# Tuning a minibinder against a thioredoxin family protein

The target was a thioredoxin family protein from Bacillaceae.

Target sequence: MINIEKIEEIDSFIDENELAFFYVSQPNCGVCRALLPKVKDLLKDYPKIKSAYVNTDLIPEVAEKFSVFTIPVLLLYVEGKEMLRKARFVSMDELEYEISKLYRLFYS

Starting binder: GRRWERLINGLREVAEKHKDENPEVSEQLYEIARIAREEGDARKVVDMLDDVDSVIYGVDPEFDKDVIEAFDLVFDL

Folding the sequences together gives this model.
Amino acid sequence: MINIEKIEEIDSFIDENELAFFYVSQPNCGVCRALLPKVKDLLKDYPKIKSAYVNTDLIPEVAEKFSVFTIPVLLLYVEGKEMLRKARFVSMDELEYEISKLYRLFYS
Amino acid sequence: GRRWERLINGLREVAEKHKDENPEVSEQLYEIARIAREEGDARKVVDMLDDVDSVIYGVDPEFDKDVIEAFDLVFDL
Repeated sequence: MINIEKIEEIDSFIDENELAFFYVSQPNCGVCRALLPKVKDLLKDYPKIKSAYVNTDLIPEVAEKFSVFTIPVLLLYVEGKEMLRKARFVSMDELEYEISKLYRLFYS
Repeated sequence: GRRWERLINGLREVAEKHKDENPEVSEQLYEIARIAREEGDARKVVDMLDDVDSVIYGVDPEFDKDVIEAFDLVFDL
């Protein structure tokens, strides 16, 4: 999972990767810190998903760009189109089901 | 169920472990555990835990670590 430090890197990341995952977060967020390691472990099973961490304290424009009203927000872009969005309270069982479904459909 | 009970018990264990060093935050964790048992509202529990974490983040690293580990259980419900 790479760190995105500039707003323009977001569009580049979407364009360069067939499956682009964003973890939108900030350091002073207990929910964000608790969820992140679970998401990192989940993504190990989906090696073709390229993932990025986005710190809203460093890139406050991201809130408007992604229409983020609460954190964390998990986004999956498939060929430049937002196909998955989860926010704040995230069930890991539901997240894995949705990711696996999109991954399977895209690479089948 | 079992996962909900593990969360509640985990919160009480963290509260008990740290009660002498930070009785005010420990008391808040006991309150969250009681509300979790009485109301069963996971979203409310997440919001309350996040508020507790905001008080101890950067101040008491061992307490914060234990709270984050208790948080972890909520995502497996």

All structures were computer models, and the effects on binding were predicted from them rather than measured.

## Step 1: D53S+F71K+D72W

In the starting binder, the first parent, Asp53 touched the target's Gly30 and formed a salt bridge with its Arg33. Binder Phe71 lay against target Gly30, Val31 and Ala34, and binder Asp72 paired with target Lys38.

Predicted affinity decreased sharply, and the parent was kept. The variant could not be placed reliably on the target. Removing acidic partners while bringing a lysine to a nonpolar patch flanked by positive charges was probably costly.

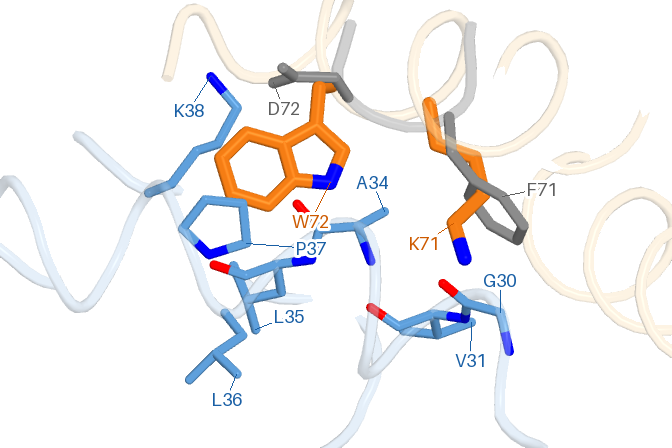
F71K and D72W overlaid on the parent's pose near target Val31, Ala34 and Lys38, with old side chains gray, new ones orange and target residues blue. Dashes in these pictures mark polar contacts in a single prediction; the text counts only contacts that most of the models share.

## Step 2: D53A+Y57K

The binder's Asp53 and Tyr57 both contacted target Arg33, and the tyrosine also rested on the target's Pro27 and Asn28.

This pair had much lower predicted affinity and was dropped. No dependable binding mode emerged. With an acid gone and a lysine added, this part of the binder may have repelled the arginine it once attracted.

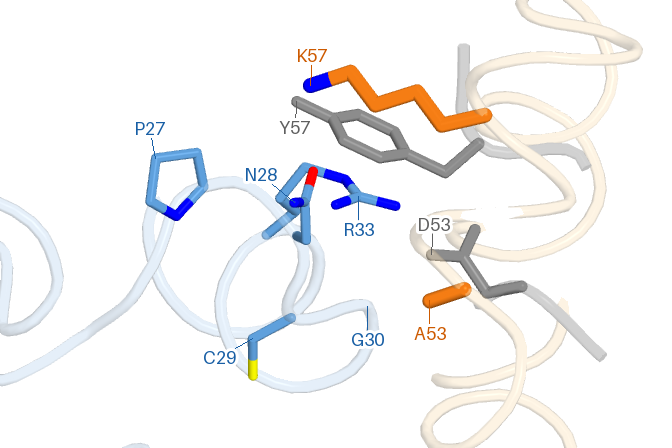
Y57K and D53A beside target Pro27, Asn28, Gly30 and Arg33.

## Step 3: G1S+L11A

Neither Gly1, at the binder's N-terminus, nor Leu11, in its first helix, made lasting contact with the target.

Predicted affinity decreased, so the parent stayed. The variant's position was uncertain, and interface contacts did not explain the loss. Shortening the leucine might have loosened the binder's own fold.

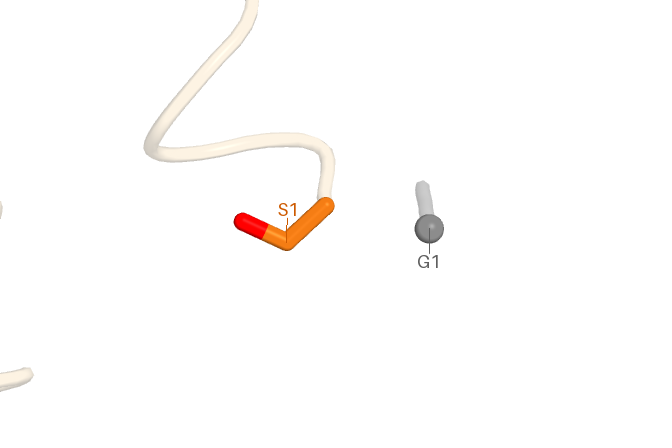
G1S overlaid on the parent's pose, with no target residue near enough to draw.

## Step 4: V74A+F75H

In binder helix 4, Val74 only grazed target Phe89. Its neighbor Phe75 nestled among the target's Val31, Ala34, Leu35 and Lys38, with a backbone hydrogen bond to target Met92.

The variant was set aside with lower predicted affinity. Its contacts could not be assigned with confidence, but histidine, being more polar than phenylalanine, plausibly suited this greasy surface less well.

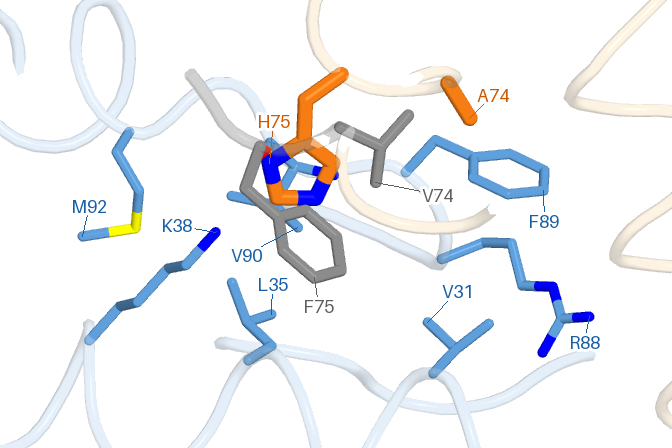
F75H and V74A among target Val31, Leu35, Lys38, Phe89 and Met92.

## Step 5: R3F+D53A+D76Y

These replacements all fell on salt bridges: the binder's Arg3, Asp53 and Asp76 paired with the target's Asp93, Arg33 and Lys38, respectively.

Predicted affinity was lower, and none was retained. The modelled complex was unreliable. Neutral side chains cannot supply the same charge pairing, which likely mattered, though no individual replacement could be blamed.

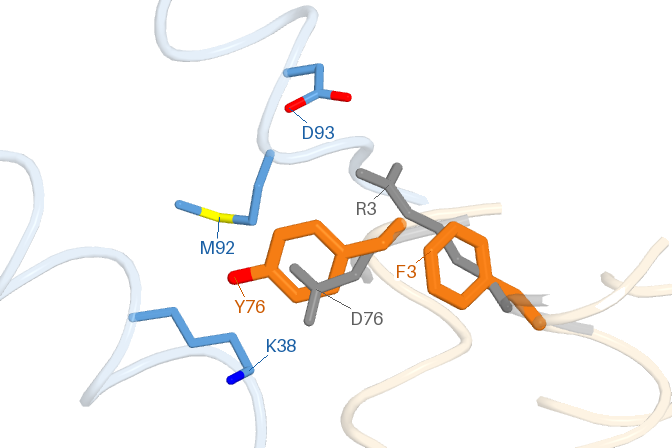
D76Y and R3F near target Lys38, Met92 and Asp93.

## Step 6: Y57L+F71G+L77M

Binder Tyr57 leaned from a loop onto target Pro27, Asn28 and Arg33, while binder Phe71 covered target Gly30, Val31 and Ala34. The binder's terminal Leu77 just brushed target Ser91.

A decrease in predicted affinity left the parent in place. No clear docking arrangement was found. Glycine was a reasonable suspect, since it offers no side chain for packing and tends to destabilize helices.

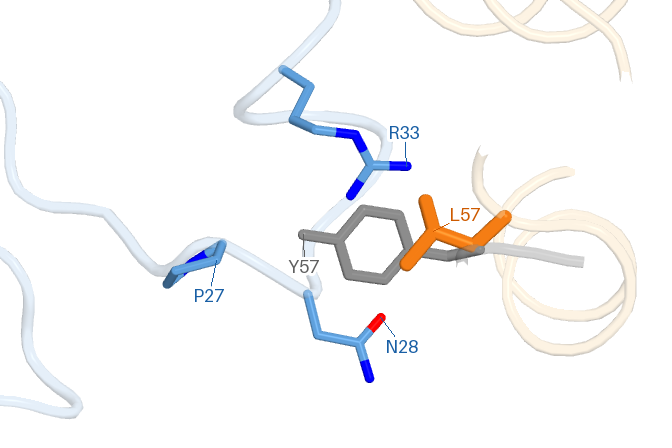
Y57L overlaid on the parent's pose beside target Pro27, Asn28 and Arg33.

## Step 7: D53S+D64A+F71Y

From binder helices 3 and 4, Asp53 and Asp64 converged on target Arg33. Binder Phe71 sat over the target's Gly30, Val31 and Ala34.

Predicted affinity was far lower, and the set was discarded. The variant had no trustworthy placement. Stripping the arginine of its acidic partners seemed a larger disturbance than adding a hydroxyl to the ring, although this step alone could not separate the effects.

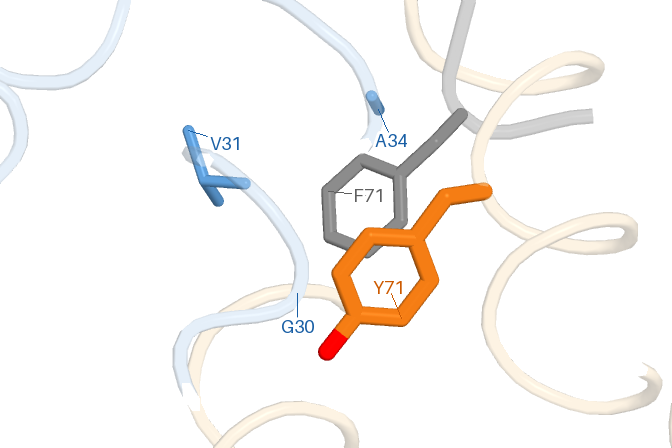
F71Y facing target Gly30, Val31 and Ala34.

## Step 8: D47S+V74T+F75Q

Binder Asp47 formed a salt bridge with target Arg88, and binder Val74 skimmed target Phe89. The binder's Phe75 pressed against target Val31, Ala34, Leu35 and Lys38.

Together the replacements decreased predicted affinity and were not kept. The new contacts remained uncertain. Losing a charge pair and exchanging a hydrophobic ring for a flexible amide could each have contributed.

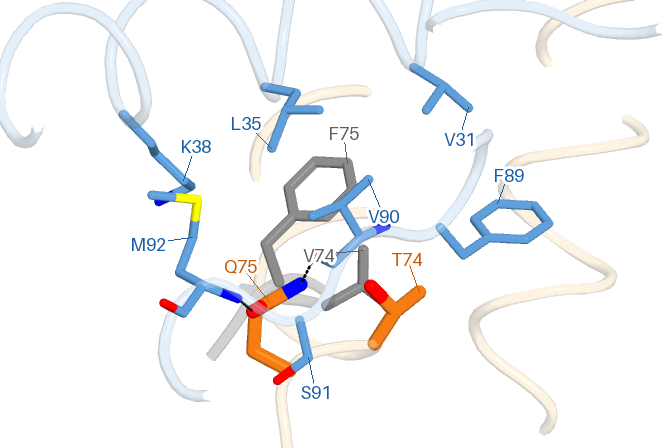
F75Q and V74T near target Val31, Leu35, Lys38 and Phe89.

## Step 9: Y57W+D64G+F75E

The binder's Tyr57 and Asp64 met target Arg33 through packing and charge, respectively, while binder Phe75 occupied the surface around target Val31 and Leu35.

Predicted affinity decreased steeply, leaving the parent unchanged. No convincing complex was modelled. Glutamate is costly to bury against nonpolar groups, and glycine removed a partner of the arginine, so both sites may have suffered.

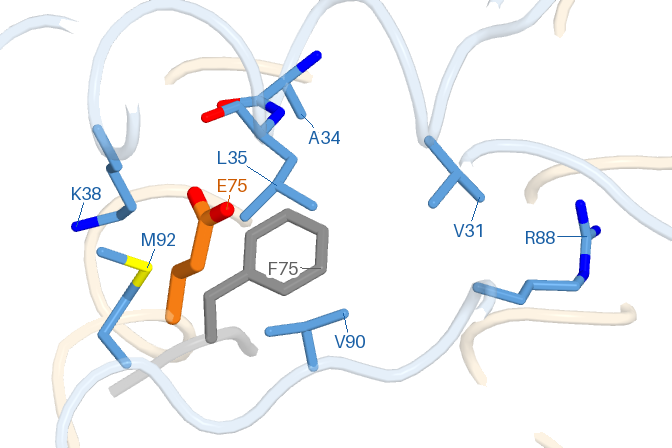
F75E overlaid on the parent's pose among target Val31, Ala34, Leu35 and Lys38.

## Step 10: D50N+V74T

Asp50, in binder helix 3, hydrogen-bonded to the backbone of target Gly30 and Val31, touched that valine, and formed a salt bridge with target Arg88. Binder Val74 lay at the fringe of target Phe89.

Predicted affinity was essentially unchanged, and the parent was retained. Binder Asn50 preserved the backbone hydrogen bonds and rested against target Arg88 without a salt bridge, while binder Thr74 stayed marginal. Elsewhere, binder Val46 reached target Val31, and binder Arg43 left target Phe89. This suggested that hydrogen bonding mattered more than charge at position 50.

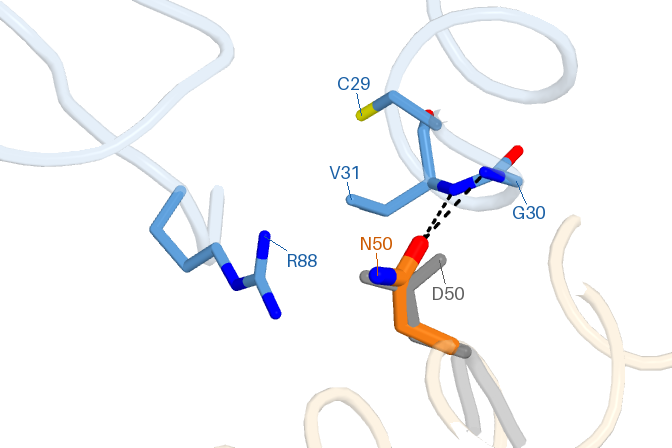
D50N beside target Gly30, Val31 and Arg88.

## Step 11: F71H+V74A

Binder Phe71 spanned target Gly30, Val31 and Ala34, whereas binder Val74 hardly reached target Phe89.

The result was a much lower predicted affinity, and neither replacement was adopted. How the variant would sit was unclear. A polar histidine probably matched the nonpolar patch poorly, though the smaller alanine may also have weakened local packing.

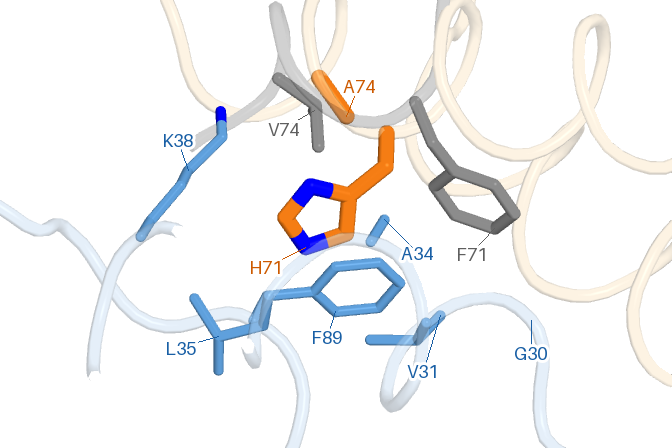
F71H and V74A near target Gly30, Val31, Ala34 and Phe89.

## Step 12: F75K+L77I

The ring of binder Phe75 contacted target Val31, Ala34, Leu35 and Lys38. Binder Leu77 made only glancing contact with target Ser91.

Predicted affinity was far below that of the parent, which stayed. No reliable binding geometry emerged. The likeliest problem was a positive charge introduced on a hydrophobic surface, right beside the target's own lysine.

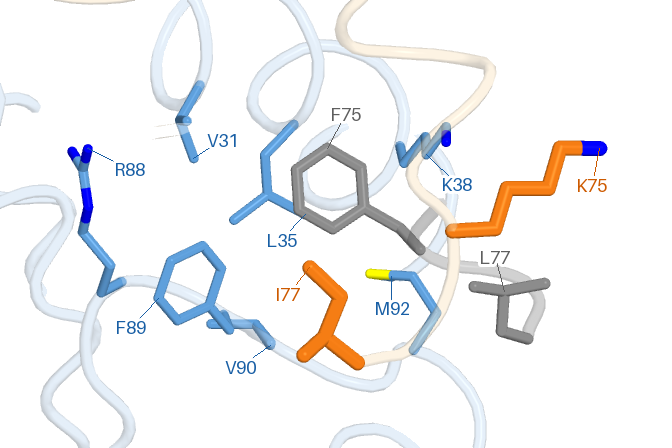
F75K and L77I near target Leu35, Lys38, Phe89 and Met92.

## Step 13: I68M+F71L

In binder helix 4, Ile68 lay against target Gly30, Arg33 and Ala34. One turn along, binder Phe71 covered target Gly30, Val31 and Ala34.

Predicted affinity increased, and this variant became the parent. Binder Met68 kept the isoleucine's partners, while binder Leu71 retained only target Gly30. The binder's Asp53 and Asp72 lost their packing against target Gly30 and Lys38, respectively, and its Phe75 lost the hydrogen bond to target Met92. These thinner contacts did not explain the gain, though both replacements kept the surface hydrophobic.

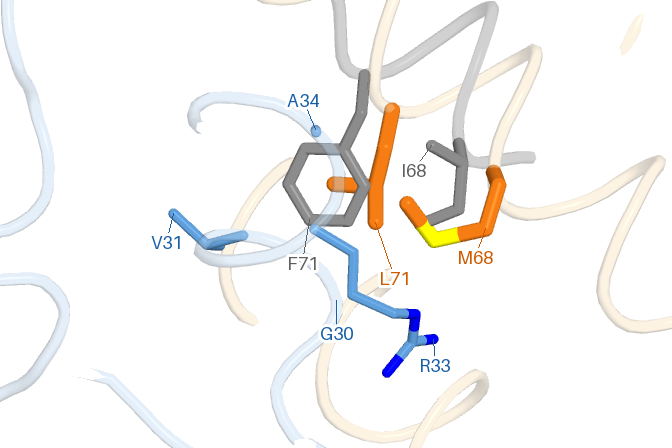
I68M and F71L against target Gly30, Val31, Arg33 and Ala34.

## Step 14: R43Y+V46L+L71Y

In the new parent, Arg43 and Val46 of helix 3 both leaned on target Phe89, and binder Leu71 touched target Gly30.

Predicted affinity was much higher, so all three replacements were carried forward alongside Met68. Binder Tyr43 contacted target Arg88 and Phe89, binder Leu46 bridged target Val31 and Phe89, and binder Tyr71 covered target Gly30, Val31 and Ala34.

As in the starting design, the binder's Arg3 paired with target Asp93, and its Ala42 and Asp72 rested against target Phe89 and Lys38, respectively. Binder Asp50 stopped packing against target Val31, and binder Tyr57 left target Pro27 and Asn28. The larger side chains probably filled the hydrophobic interface better, but the credit belonged to the set.

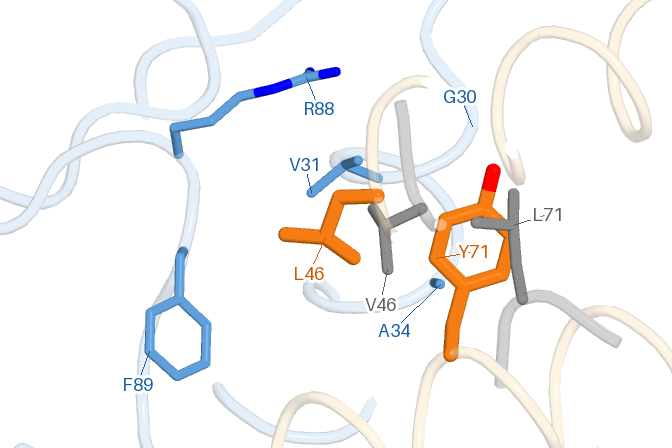
L71Y and V46L beside target Gly30, Val31, Ala34 and Phe89.

## Step 15: A42P+D53A

Both positions lay in binder helix 3, where Ala42 touched target Phe89 and Asp53 paired with target Arg33.

A large decrease in predicted affinity followed, and the pair was dropped. Binder Pro42 held no consistent contact, and binder Ala53 merely grazed target Gly30 and Arg33. The missing salt bridge likely hurt, in line with earlier replacements of Asp53, and proline may also have disturbed the helix.

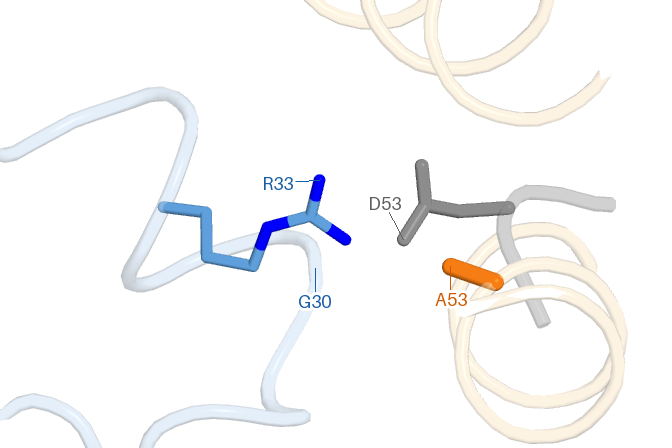
D53A next to target Gly30 and Arg33.

## Step 16: D50I+D72Q

Binder Asp50 hydrogen-bonded to the backbone of target Gly30 and Val31 and paired with target Arg88. Binder Asp72 formed a salt bridge with target Lys38.

Predicted affinity came out far lower, so the parent stood. The variant could not be positioned with confidence. Unlike the asparagine in step 10, isoleucine has no side-chain group for hydrogen bonding, a plausible cause, although neutralizing Asp72 could have added to the loss.

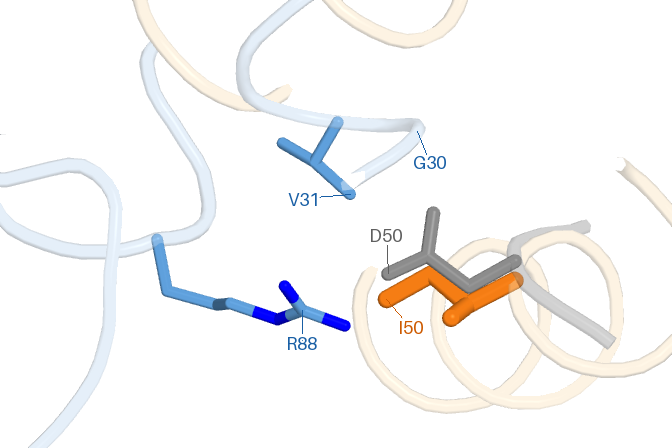
D50I overlaid on the parent's pose near target Gly30, Val31 and Arg88.

## Step 17: L46V+Y57S+D64L

Binder Leu46 contacted target Val31 and Phe89. The binder's Tyr57 lay against target Arg33, with which binder Asp64 formed a salt bridge.

These replacements greatly decreased predicted affinity and were not kept. The resulting interface was uncertain. Valine had been tolerated at position 46 in earlier parents, so weakening the arginine's surroundings was perhaps the greater cost.

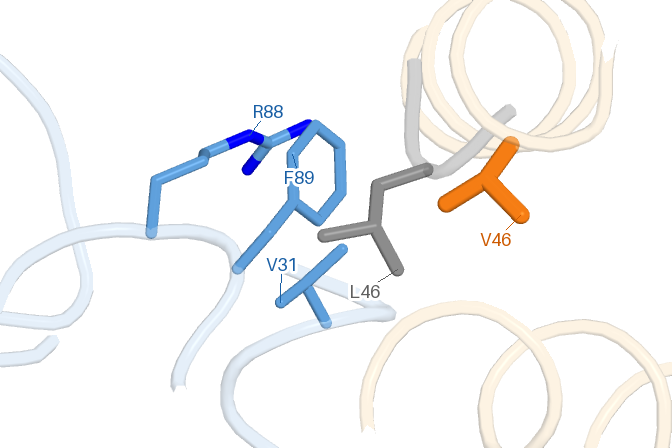
L46V beside target Val31, Arg88 and Phe89.

## The final design

The best design came from step 14 and had much higher predicted affinity than the start. It carried R43Y+V46L+I68M+F71Y, with position 71 having passed through leucine. In its confidently modelled interface, binder Met68 rested on target Ala34, and the binder's Val74 and Leu77 joined the packing around target Phe89.

Final sequence: GRRWERLINGLREVAEKHKDENPEVSEQLYEIARIAREEGDAYKVLDMLDDVDSVIYGVDPEFDKDVMEAYDLVFDL

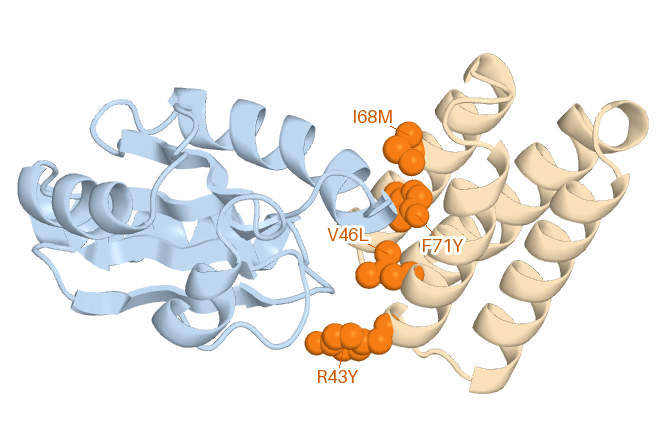
The whole final complex, with the target pale blue, the binder pale orange and the side chains of R43Y+V46L+I68M+F71Y as orange spheres.

## What this target wants from a binder

The predictions favored broad hydrophobic coverage of the target's Gly30, Val31, Ala34, Leu35 and Phe89. On the binder, that meant phenylalanine at 75, a large nonpolar or tyrosine side chain at 71, and an aliphatic one at 68. The best combination joined Tyr43, Leu46, Met68 and Tyr71.

Around that core, they favored keeping binder Asp53 and Asp64, along with Tyr57, against target Arg33. Binder position 50 appeared to need a side chain able to hydrogen-bond to the target's backbone, either aspartate or asparagine. The best design also kept acids facing target Lys38 and Arg88, and an arginine facing target Asp93.

The predictions disfavored variants with histidine, glutamine or a charge at binder position 75, lysine, histidine or glycine at 71, isoleucine at 50, proline at 42, or no acid at 53 or 64. Because replacements always came in groups, these preferences were inferred from combinations rather than established residue by residue.